# Side-chain replacements in a minibinder against a bacterial DUF2911 domain-containing protein

The target is a bacterial DUF2911 domain-containing protein.

Target sequence: MRRAVLIIAMSLLAPGALAQTGKPTLPRVPLSPRATEVIAVGTGQVQVEYSRPFAKGRKIFGGLVPWGTVWRTGANAATTLKTNVGLTLGDVAVPKGTYTLYTLPGEKSWKLIVNRQTGQWGTEYDPKMDVARIGMNVETRADALEAFTISFLPEDAFRGSLRISWEKLTVSVPYAFRQ

Starting binder sequence: MTRRTFTIDLADATIELEADIAEDALDGAKRAVITIRFDAPEALERAARVERSVMLPGGQPRLTTDDGRTYRVLDADLAPAANELELEIERVDD

In silico complex, binder last:
């Protein structure tokens, strides 16, 4: 009973109907593609490299991502912040270097976690390596966002907000370049 | 489709799933996305546990197929209405 075949072939000849005419062999792409966000001032640069899971009709926050548990804040390899200059995130100084970003989701209160681990898989969180936990602003989105997105929204040349958005939430912390 | 047994080792548990998979889904490539279709209501909770394991702390799950080949589980998406689990996997080289 191992041949559950293909039953989808039949719509091929229906005029004007969307036909599922076969099983395409999709390219080998990750479920959660990697992305990089960069913001810079002069020679100063901050980069976040991360993987982008998709909602796919799932209940994300309070479901797949439970409240009150540290979340990898992405997929696959850890979400990595690299900066060649000092930053302020929220009211916390973050020296130049490479860090992992985690979050602690809560219904009303989120924390951004800056962690000194690097190169690990995103589920390999060690809380002893945390260097900061920073309160985040929480906003409800009007439209659900399908792809997990990290972005910078500049306010001026030296500061703005670091935003993390998925489904119906955007959470953010202010950033500022330090000299 | 062919019926296979998948053993998924999590940090704190071993999960078995018996499920259908396309006959050519495991073609020896280093990385692949496979879809497995499982039956029975109790398998849904096991599949959901695999899905959660890729979101939360607990290490990287390992999948072993019934022919003994081993893969890292990089990502997982559950479609509960279809009884399907999509798995992104990476072959463990000897």
């Amino acid at each position: 009973m191992r041949r559950a075949v293909l039953i989808i072939a039949m719509s091929l000849l229906a005029p004007g109907a969307l036909a599922q005419t076969g099983k395409p062999t999709l390219p080998r792409v990750p479920l959660s593609p990697r992305a990089t966000e960069v913001i810079a001032v002069g020679t100063g640069q901050v980069q976040v490299e991360y993987s982008r899971p998709f909602a796919k009709g799932r209940k994300i926050f309070g479901g797949l991502v439970p409240w009150g548990t540290v979340w990898r804040t992405g997929a696959n390899a850890a979400t990595t912040l690299k900066t060649n200059v000092g930053l302020t995130l929220g009211d916390v100084a973050v020296p130049k270097g490479t860090y992992t970003l985690y979050t602690l989701p809560g219904e009303k209160s989120w924390k951004l976690i800056v962690n000194r681990q690097t190169g690990q898989w995103g589920t390999e969180y060690d809380p002893k390596m945390d260097v900061a936990r920073i309160g985040m602003n929480v906003e409800t989105r009007a439209d659900a966002l399908e792809a997990f997105t990290i972005s910078f929204l500049p306010e001026d040349a030296f500061r703005g907000s670091l935003r993390i958005s998925w489904e119906k939430l955007t959470v953010s912390v202010p950033y500022a370049f330090r000299q | 489709m062919t019926r296979r047994t998948f053993t998924i080792d999590l940090a704190d548990a071993t999960i078995e799933l018996e499920a259908d998979i396309a006959e050519d889904a495991l073609d020896g490539a280093k990385r692949a996305v496979i879809t497995i279709r499982f039956d029975a209501p109790e398998a849904l909770e096991r599949a959901a546990r695999v899905e959660r394991s890729v979101m939360l702390p607990g290490g990287q799950p390992r999948l072993t197929t019934d022919d003994g080949r081993t893969y890292r589980v990089l990502d997982a998406d559950l479609a509960p209405a279809a009884n399907e689990l999509e798995l992104e996997i990476e072959r463990v080289d000897d």

Every structure and binding outcome here comes from computation, and nothing has been measured.

## Round 1: D75S and D77E

With D75S and D77E in the binder, predicted binding drops sharply. In the starting design, which is our reference, both aspartates sit on strand 5 against target L31. Binder D75 hydrogen-bonds to target S32, while D77 forms salt bridges with target K56 and R58.

Serine shortens the reach at 75, and glutamate moves the charge outward at 77. Either could upset these contacts, but the variant has no reliable bound arrangement to inspect. The reference stays.

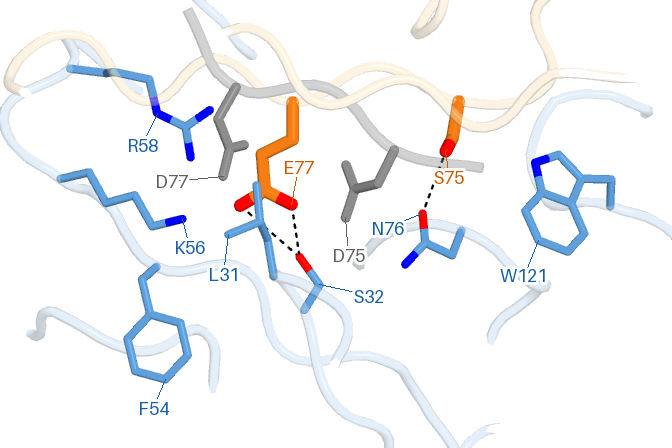
D75S and D77E near target L31, S32, K56 and R58, with old side chains gray, new ones orange and target residues blue. Each close-up shows one of several predicted models, with close polar atoms joined by dashes; the text counts only contacts that most of the models share.

## Round 2: T2E, M55D and Q60D

T2E, M55D and Q60D together probably make a worse binder. Binder M55, on helix 1, nestles against target L64, W71 and W166, and loop residue Q60 rests on target W121. T2 has no lasting contact.

A charge is costly to bury among leucine and tryptophan side chains, so I suspect M55D most. That is an inference, since three residues change and the complex is uncertain. None is kept.

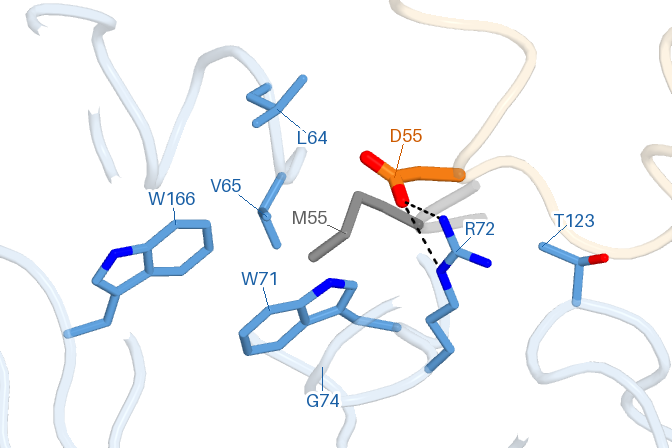
M55D with target L64, W71 and W166 among the surrounding residues.

## Round 3: S53T and L87A

The predicted binding call for S53T with L87A is a large loss. Binder S53 on helix 1 only grazes target T123, and L87 on strand 6 only grazes target L31.

Such light contacts don't explain why the model can no longer place the binder with confidence. A branched threonine in a helix or a trimmed leucine might disturb the binder's own fold. The reference is unchanged.

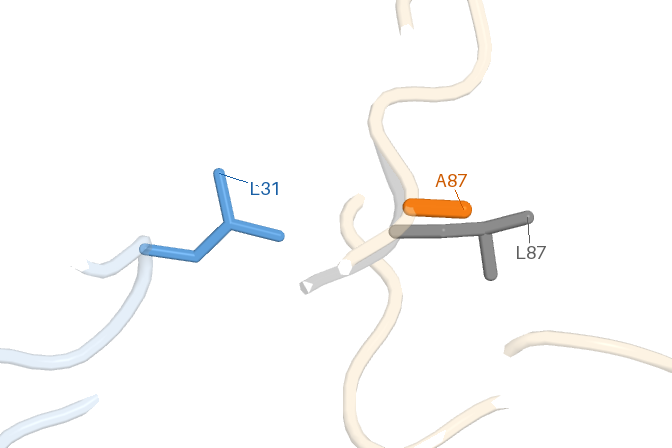
L87A beside target L31.

## Round 4: G59K, Q60F and D77W

If the binder takes on G59K, Q60F and D77W, its engagement will likely be impaired. Binder G59 hydrogen-bonds through its backbone to target T123, and lysine may not tolerate a loop shape that suits glycine.

Phenylalanine also changes what meets target W121, and tryptophan puts a large, rigid ring beside target K56 and R58. With no dependable placement, these effects can't be separated. All three are dropped.

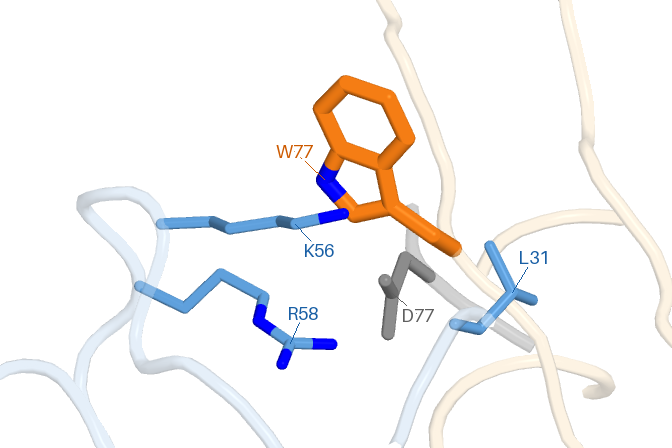
D77W beside target L31, K56 and R58.

## Round 5: Q60E and E88D

For Q60E with E88D, the binding outlook is likely very negative. Binder E88, on strand 6, lies against target P30 and L31 and hydrogen-bonds to the L31 backbone. Aspartate keeps the charge but is one carbon shorter, so it may fall short of that bond.

Q60E meanwhile adds an acid beside target W121. The new contacts are unresolved, and the reference stands.

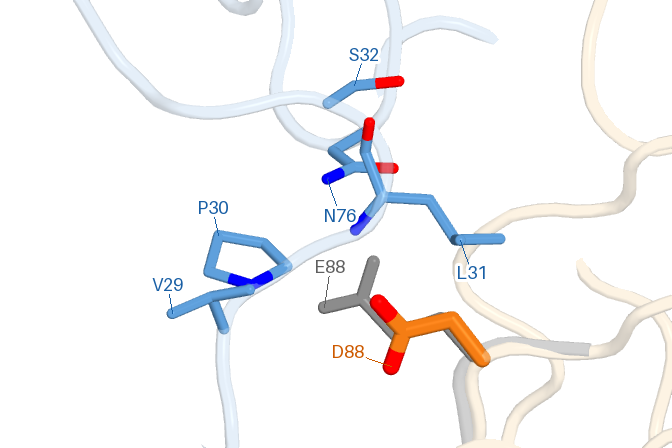
E88D near target P30, L31 and S32, with the variant laid onto the earlier design's pose.

## Round 6: E51R and D77K

Relative to the reference, E51R and D77K make the modelled interaction much weaker. Binder E51, on helix 1, forms a salt bridge with target R58 and touches target L64.

Both replacements turn acids into bases beside the positive patch of target K56 and R58. Repulsion is a reasonable guess, although no trustworthy complex emerges to show it. Neither carries forward.

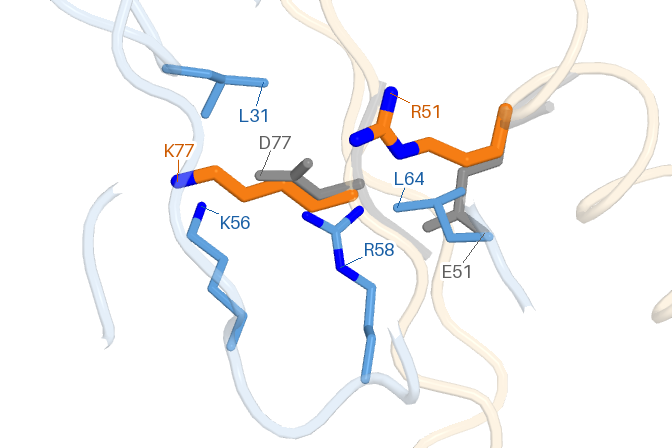
E51R and D77K near target K56, R58 and L64, with the variant laid onto the earlier design's pose.

## Round 7: E23D and V54A

Try E23D with V54A, and binding drops, per the model. Binder E23 is a loop residue with no regular target contact. V54, on helix 1, hydrogen-bonds to target R72 through its backbone.

Alanine could make that same bond, so the contacts don't account for the loss or for the uncertain docking. The reference stays.

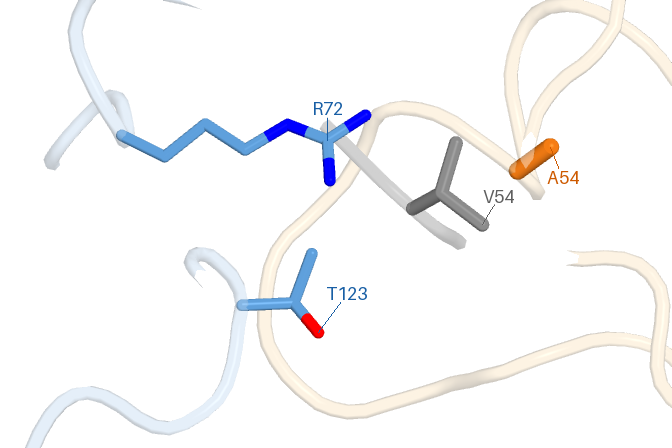
V54A near target R72 and T123.

## Round 8: A29E and E86A

A29E plus E86A is probably a step down in binding. Binder A29, in a loop, just brushes target R28. E86, on strand 6, leans on target L31 and pairs with target K56.

Alanine gives up both the charge and most of the surface that meets L31. Any help from an acid near R28 apparently doesn't compensate, though the bound geometry is unclear. Both are discarded.

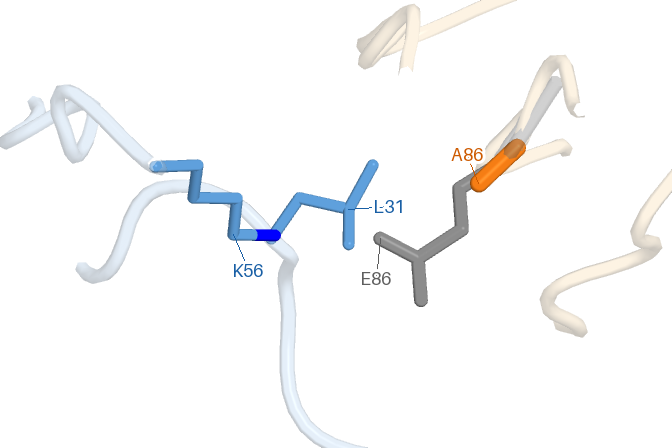
E86A near target L31 and K56, with the variant laid onto the earlier design's pose.

## Round 9: E51G and E88Y

For E51G with E88Y, the model's call is a large loss of binding. Glycine removes the side chain that meets target R58 and L64, and it tends to loosen helices.

Tyrosine puts a bulky ring where binder E88 reaches the target L31 backbone. Both are plausible causes, but the variant finds no convincing position on the target. The reference holds.

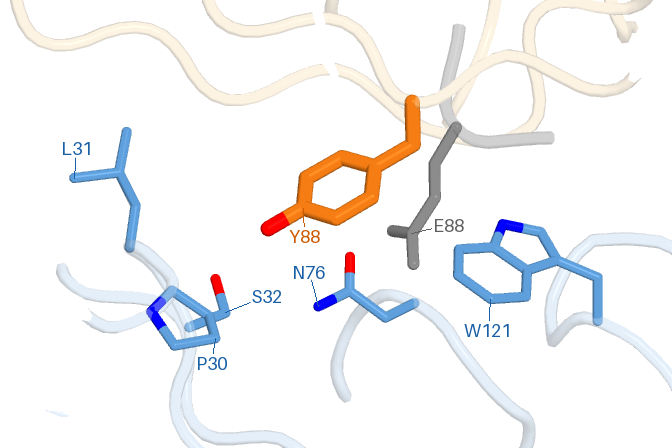
E88Y near target P30, L31 and S32.

## Round 10: E23D and A76Y

Give the binder E23D and A76Y, and engagement will likely be badly impaired. Binder A76, on strand 5, has only glancing contact with target L31 and R58, and tyrosine may be too large there.

The complex is too uncertain to confirm crowding. E23D also appears in round 7 and is never tested alone, so it can't be assumed harmless. Neither is kept.

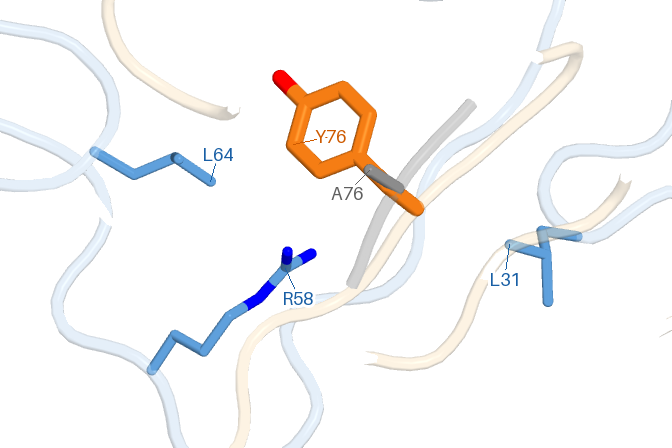
A76Y near target L31, R58 and L64, with the variant laid onto the earlier design's pose.

## Round 11: E51Q and E86R

The outlook for E51Q with E86R is a steep fall in predicted binding. Glutamine keeps roughly the shape of binder E51 but can't form its salt bridge with target R58.

Arginine at binder position 86 brings a positive charge toward target K56. A poorer charge match is the natural reading, though there is no settled complex to check. The reference remains.

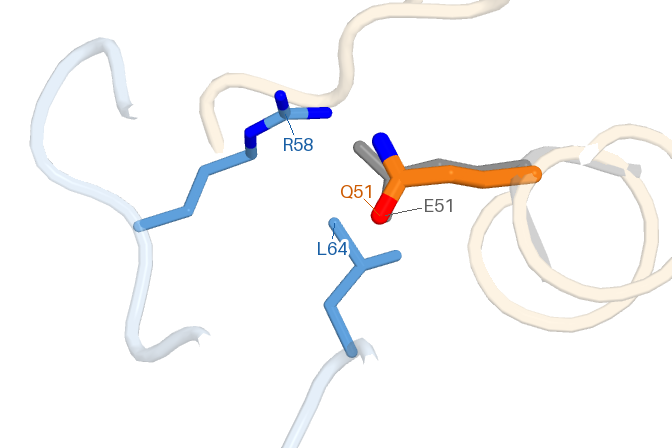
E51Q near target R58 and L64, with the variant laid onto the earlier design's pose.

## Round 12: E51Q, A76G and D77Q

Against the reference, E51Q, A76G and D77Q give a far weaker predicted interaction. The glutamines neutralize both of the binder acids that pair with target R58, and glycine may make strand 5 floppier.

Again the binder can't be placed reliably, and the replacements are dropped. Every variant that changes E51 fares badly, which suggests its charge matters, although none isolates it.

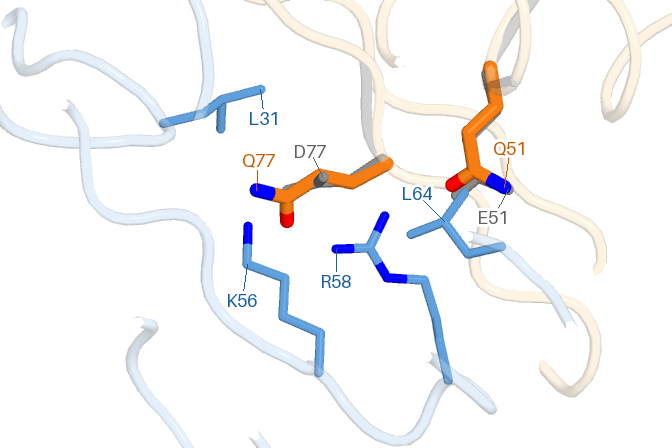
D77Q and E51Q near target L31, K56, R58 and L64, with the variant laid onto the earlier design's pose.

## Round 13: G58K and D77L

With G58K and D77L, modelled binding rises. Binder L77 gives up the aspartate's salt bridges and its touch on target L31, and instead lies against target K56 and R58. Those side chains have long hydrocarbon stems that can suit a leucine, so an acid at 77 appears dispensable.

In the loop, binder K58 retains glycine's backbone hydrogen bond with target T123. The binder shifts, bringing P57 against target T123 and breaking the salt bridge from binder E86 to target K56. Neither replacement can claim the gain alone, and the pair becomes the reference.

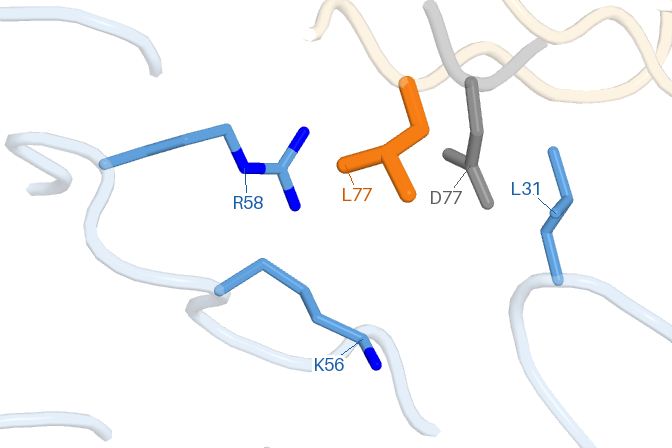
D77L near target L31, K56 and R58, with the old binder laid onto the new pose.

## Round 14: A25K and R37H

A25K with R37H probably yields a worse binder. Binder position 25 is in a loop and 37 is on strand 3, and neither holds a steady target contact before or after.

The binder moves on the target, but the contacts offer no explanation for the loss. The round 13 design remains the reference.

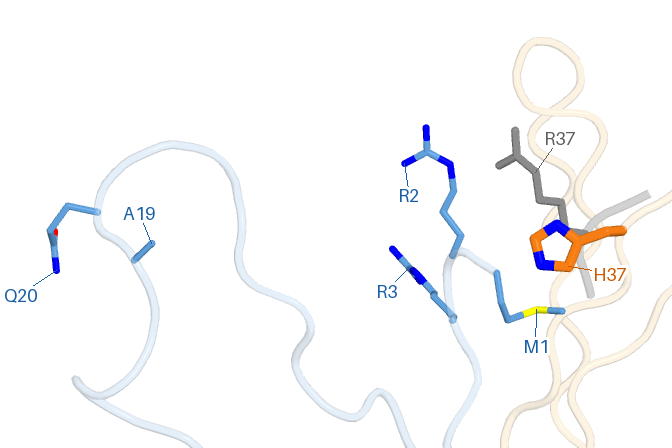
R37H with target M1, R2, R3, A19 and Q20.

## Round 15: D9E and L74F

The predicted binding call for D9E with L74F is a gain. On strand 5, binder L74 touches target W121, whereas F74 reaches both W121 and target N76. The broader ring plausibly covers more surface, but the credit is shared with D9E on strand 1, which stays out of contact.

The binder shifts again, and its E86 picks up a salt bridge with target R28. Target T123 loses its contact with binder P57 and its backbone-to-backbone bonds with binder K58 and G59. Both replacements join the reference.

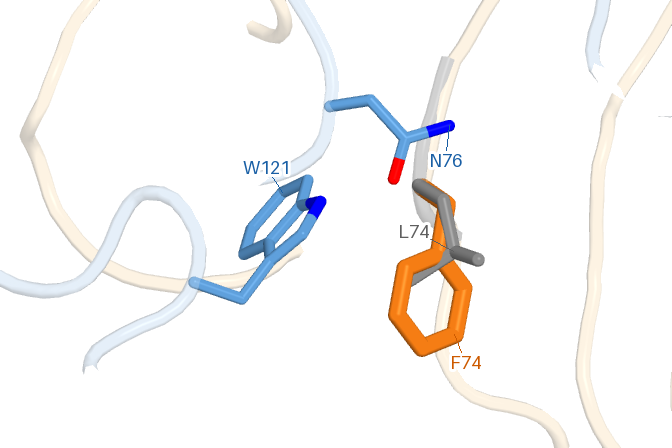
L74F beside target N76 and W121.

## Round 16: R3E, I36L and Q60R

If the binder takes on R3E, I36L and Q60R, engagement will likely be enhanced. Positions 3 and 36, on strands 1 and 3, remain out of contact. Binder R60 trades glutamine's contact with target W121 for a spot near target R72, a normally unfavorable pairing of like charges. Binder F74 loses W121 too.

However, the binder's L56 backbone now hydrogen-bonds to target R72, and K58 and G59 recover their backbone bonds with target T123. A better-seated loop may outweigh the repulsion, though which replacement seats it is unknown. All three enter the reference.

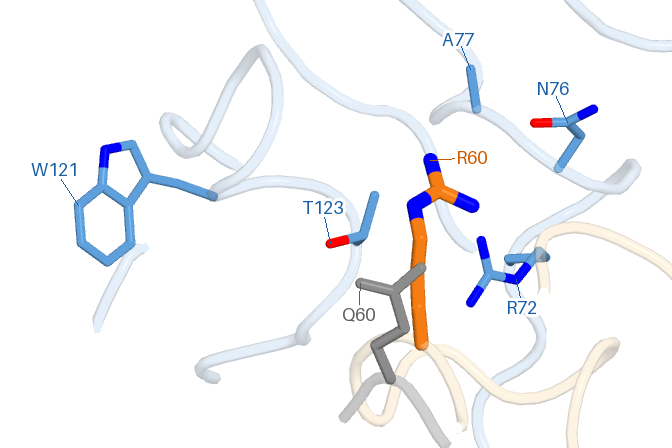
Q60R near target R72, W121 and T123.

## Round 17: K30E, D39T and A79L

For K30E, D39T and A79L, the binding outlook is likely much worse. Binder positions 30 and 39 are in loops and 79 is on strand 5, and none makes steady target contact in either design.

Even so, binder M55 loses its contact with target W166 and its backbone bond with target R72, while R60 moves away from R72. Poorer seating of M55 may contribute, but how these replacements cause it is unclear. They are not kept.

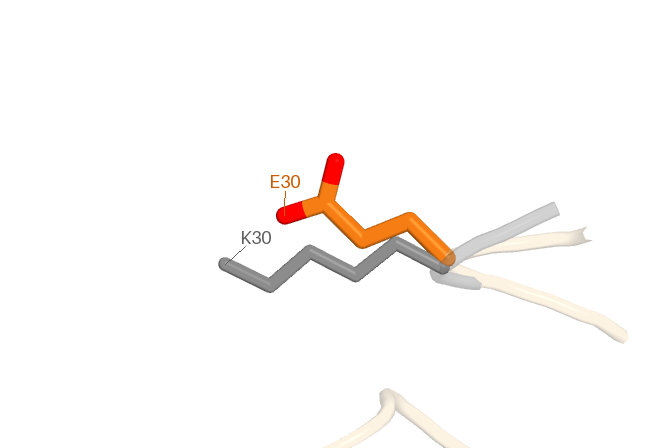
K30E, with no target residue close enough to be drawn.

## The best design

The round 16 design is the best overall, carrying R3E, D9E, I36L, G58K, Q60R, L74F and D77L. It is predicted to bind far better than the start, with a confidently modelled interface.

Final binder sequence: MTERTFTIELADATIELEADIAEDALDGAKRAVITLRFDAPEALERAARVERSVMLPKGRPRLTTDDGRTYRVFDALLAPAANELELEIERVDD

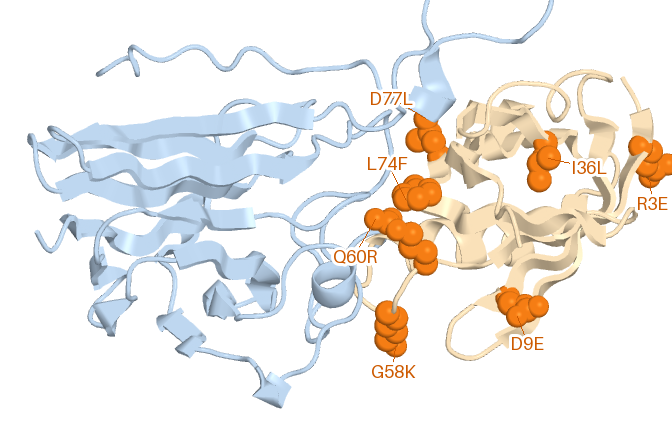
The final complex, with the target pale blue, the binder pale orange and side chains that differ from the start as orange spheres.

## What this target wants from a binder

The predictions favor a hydrophobic side chain like binder M55 against target L64, W71 and W166. Next to it, binder P57 fits against target V70, W71, R72, Y102 and Y125. Preserve the backbone shape from binder 54 to 59, which supplies hydrogen bonds to target R72, T123 and Y125.

At target K56 and R58, the favored combination is an acid at binder 51 and leucine at 77. Around target L31, keep binder V33 and E86, along with D75 for its bond to target S32 and full-length E88 for the L31 backbone. Binder F74 against target N76, K58 and R60 all belong to predicted gains, but only alongside other replacements.

The predictions argue against an acid at binder 55, removing or reversing the charge at 51 or 86, shortening 75 or 88, and large rings at 76, 77 or 88. These cautions all come from combined replacements. Positions away from the interface need checking too, since changing only those can lower predicted binding sharply.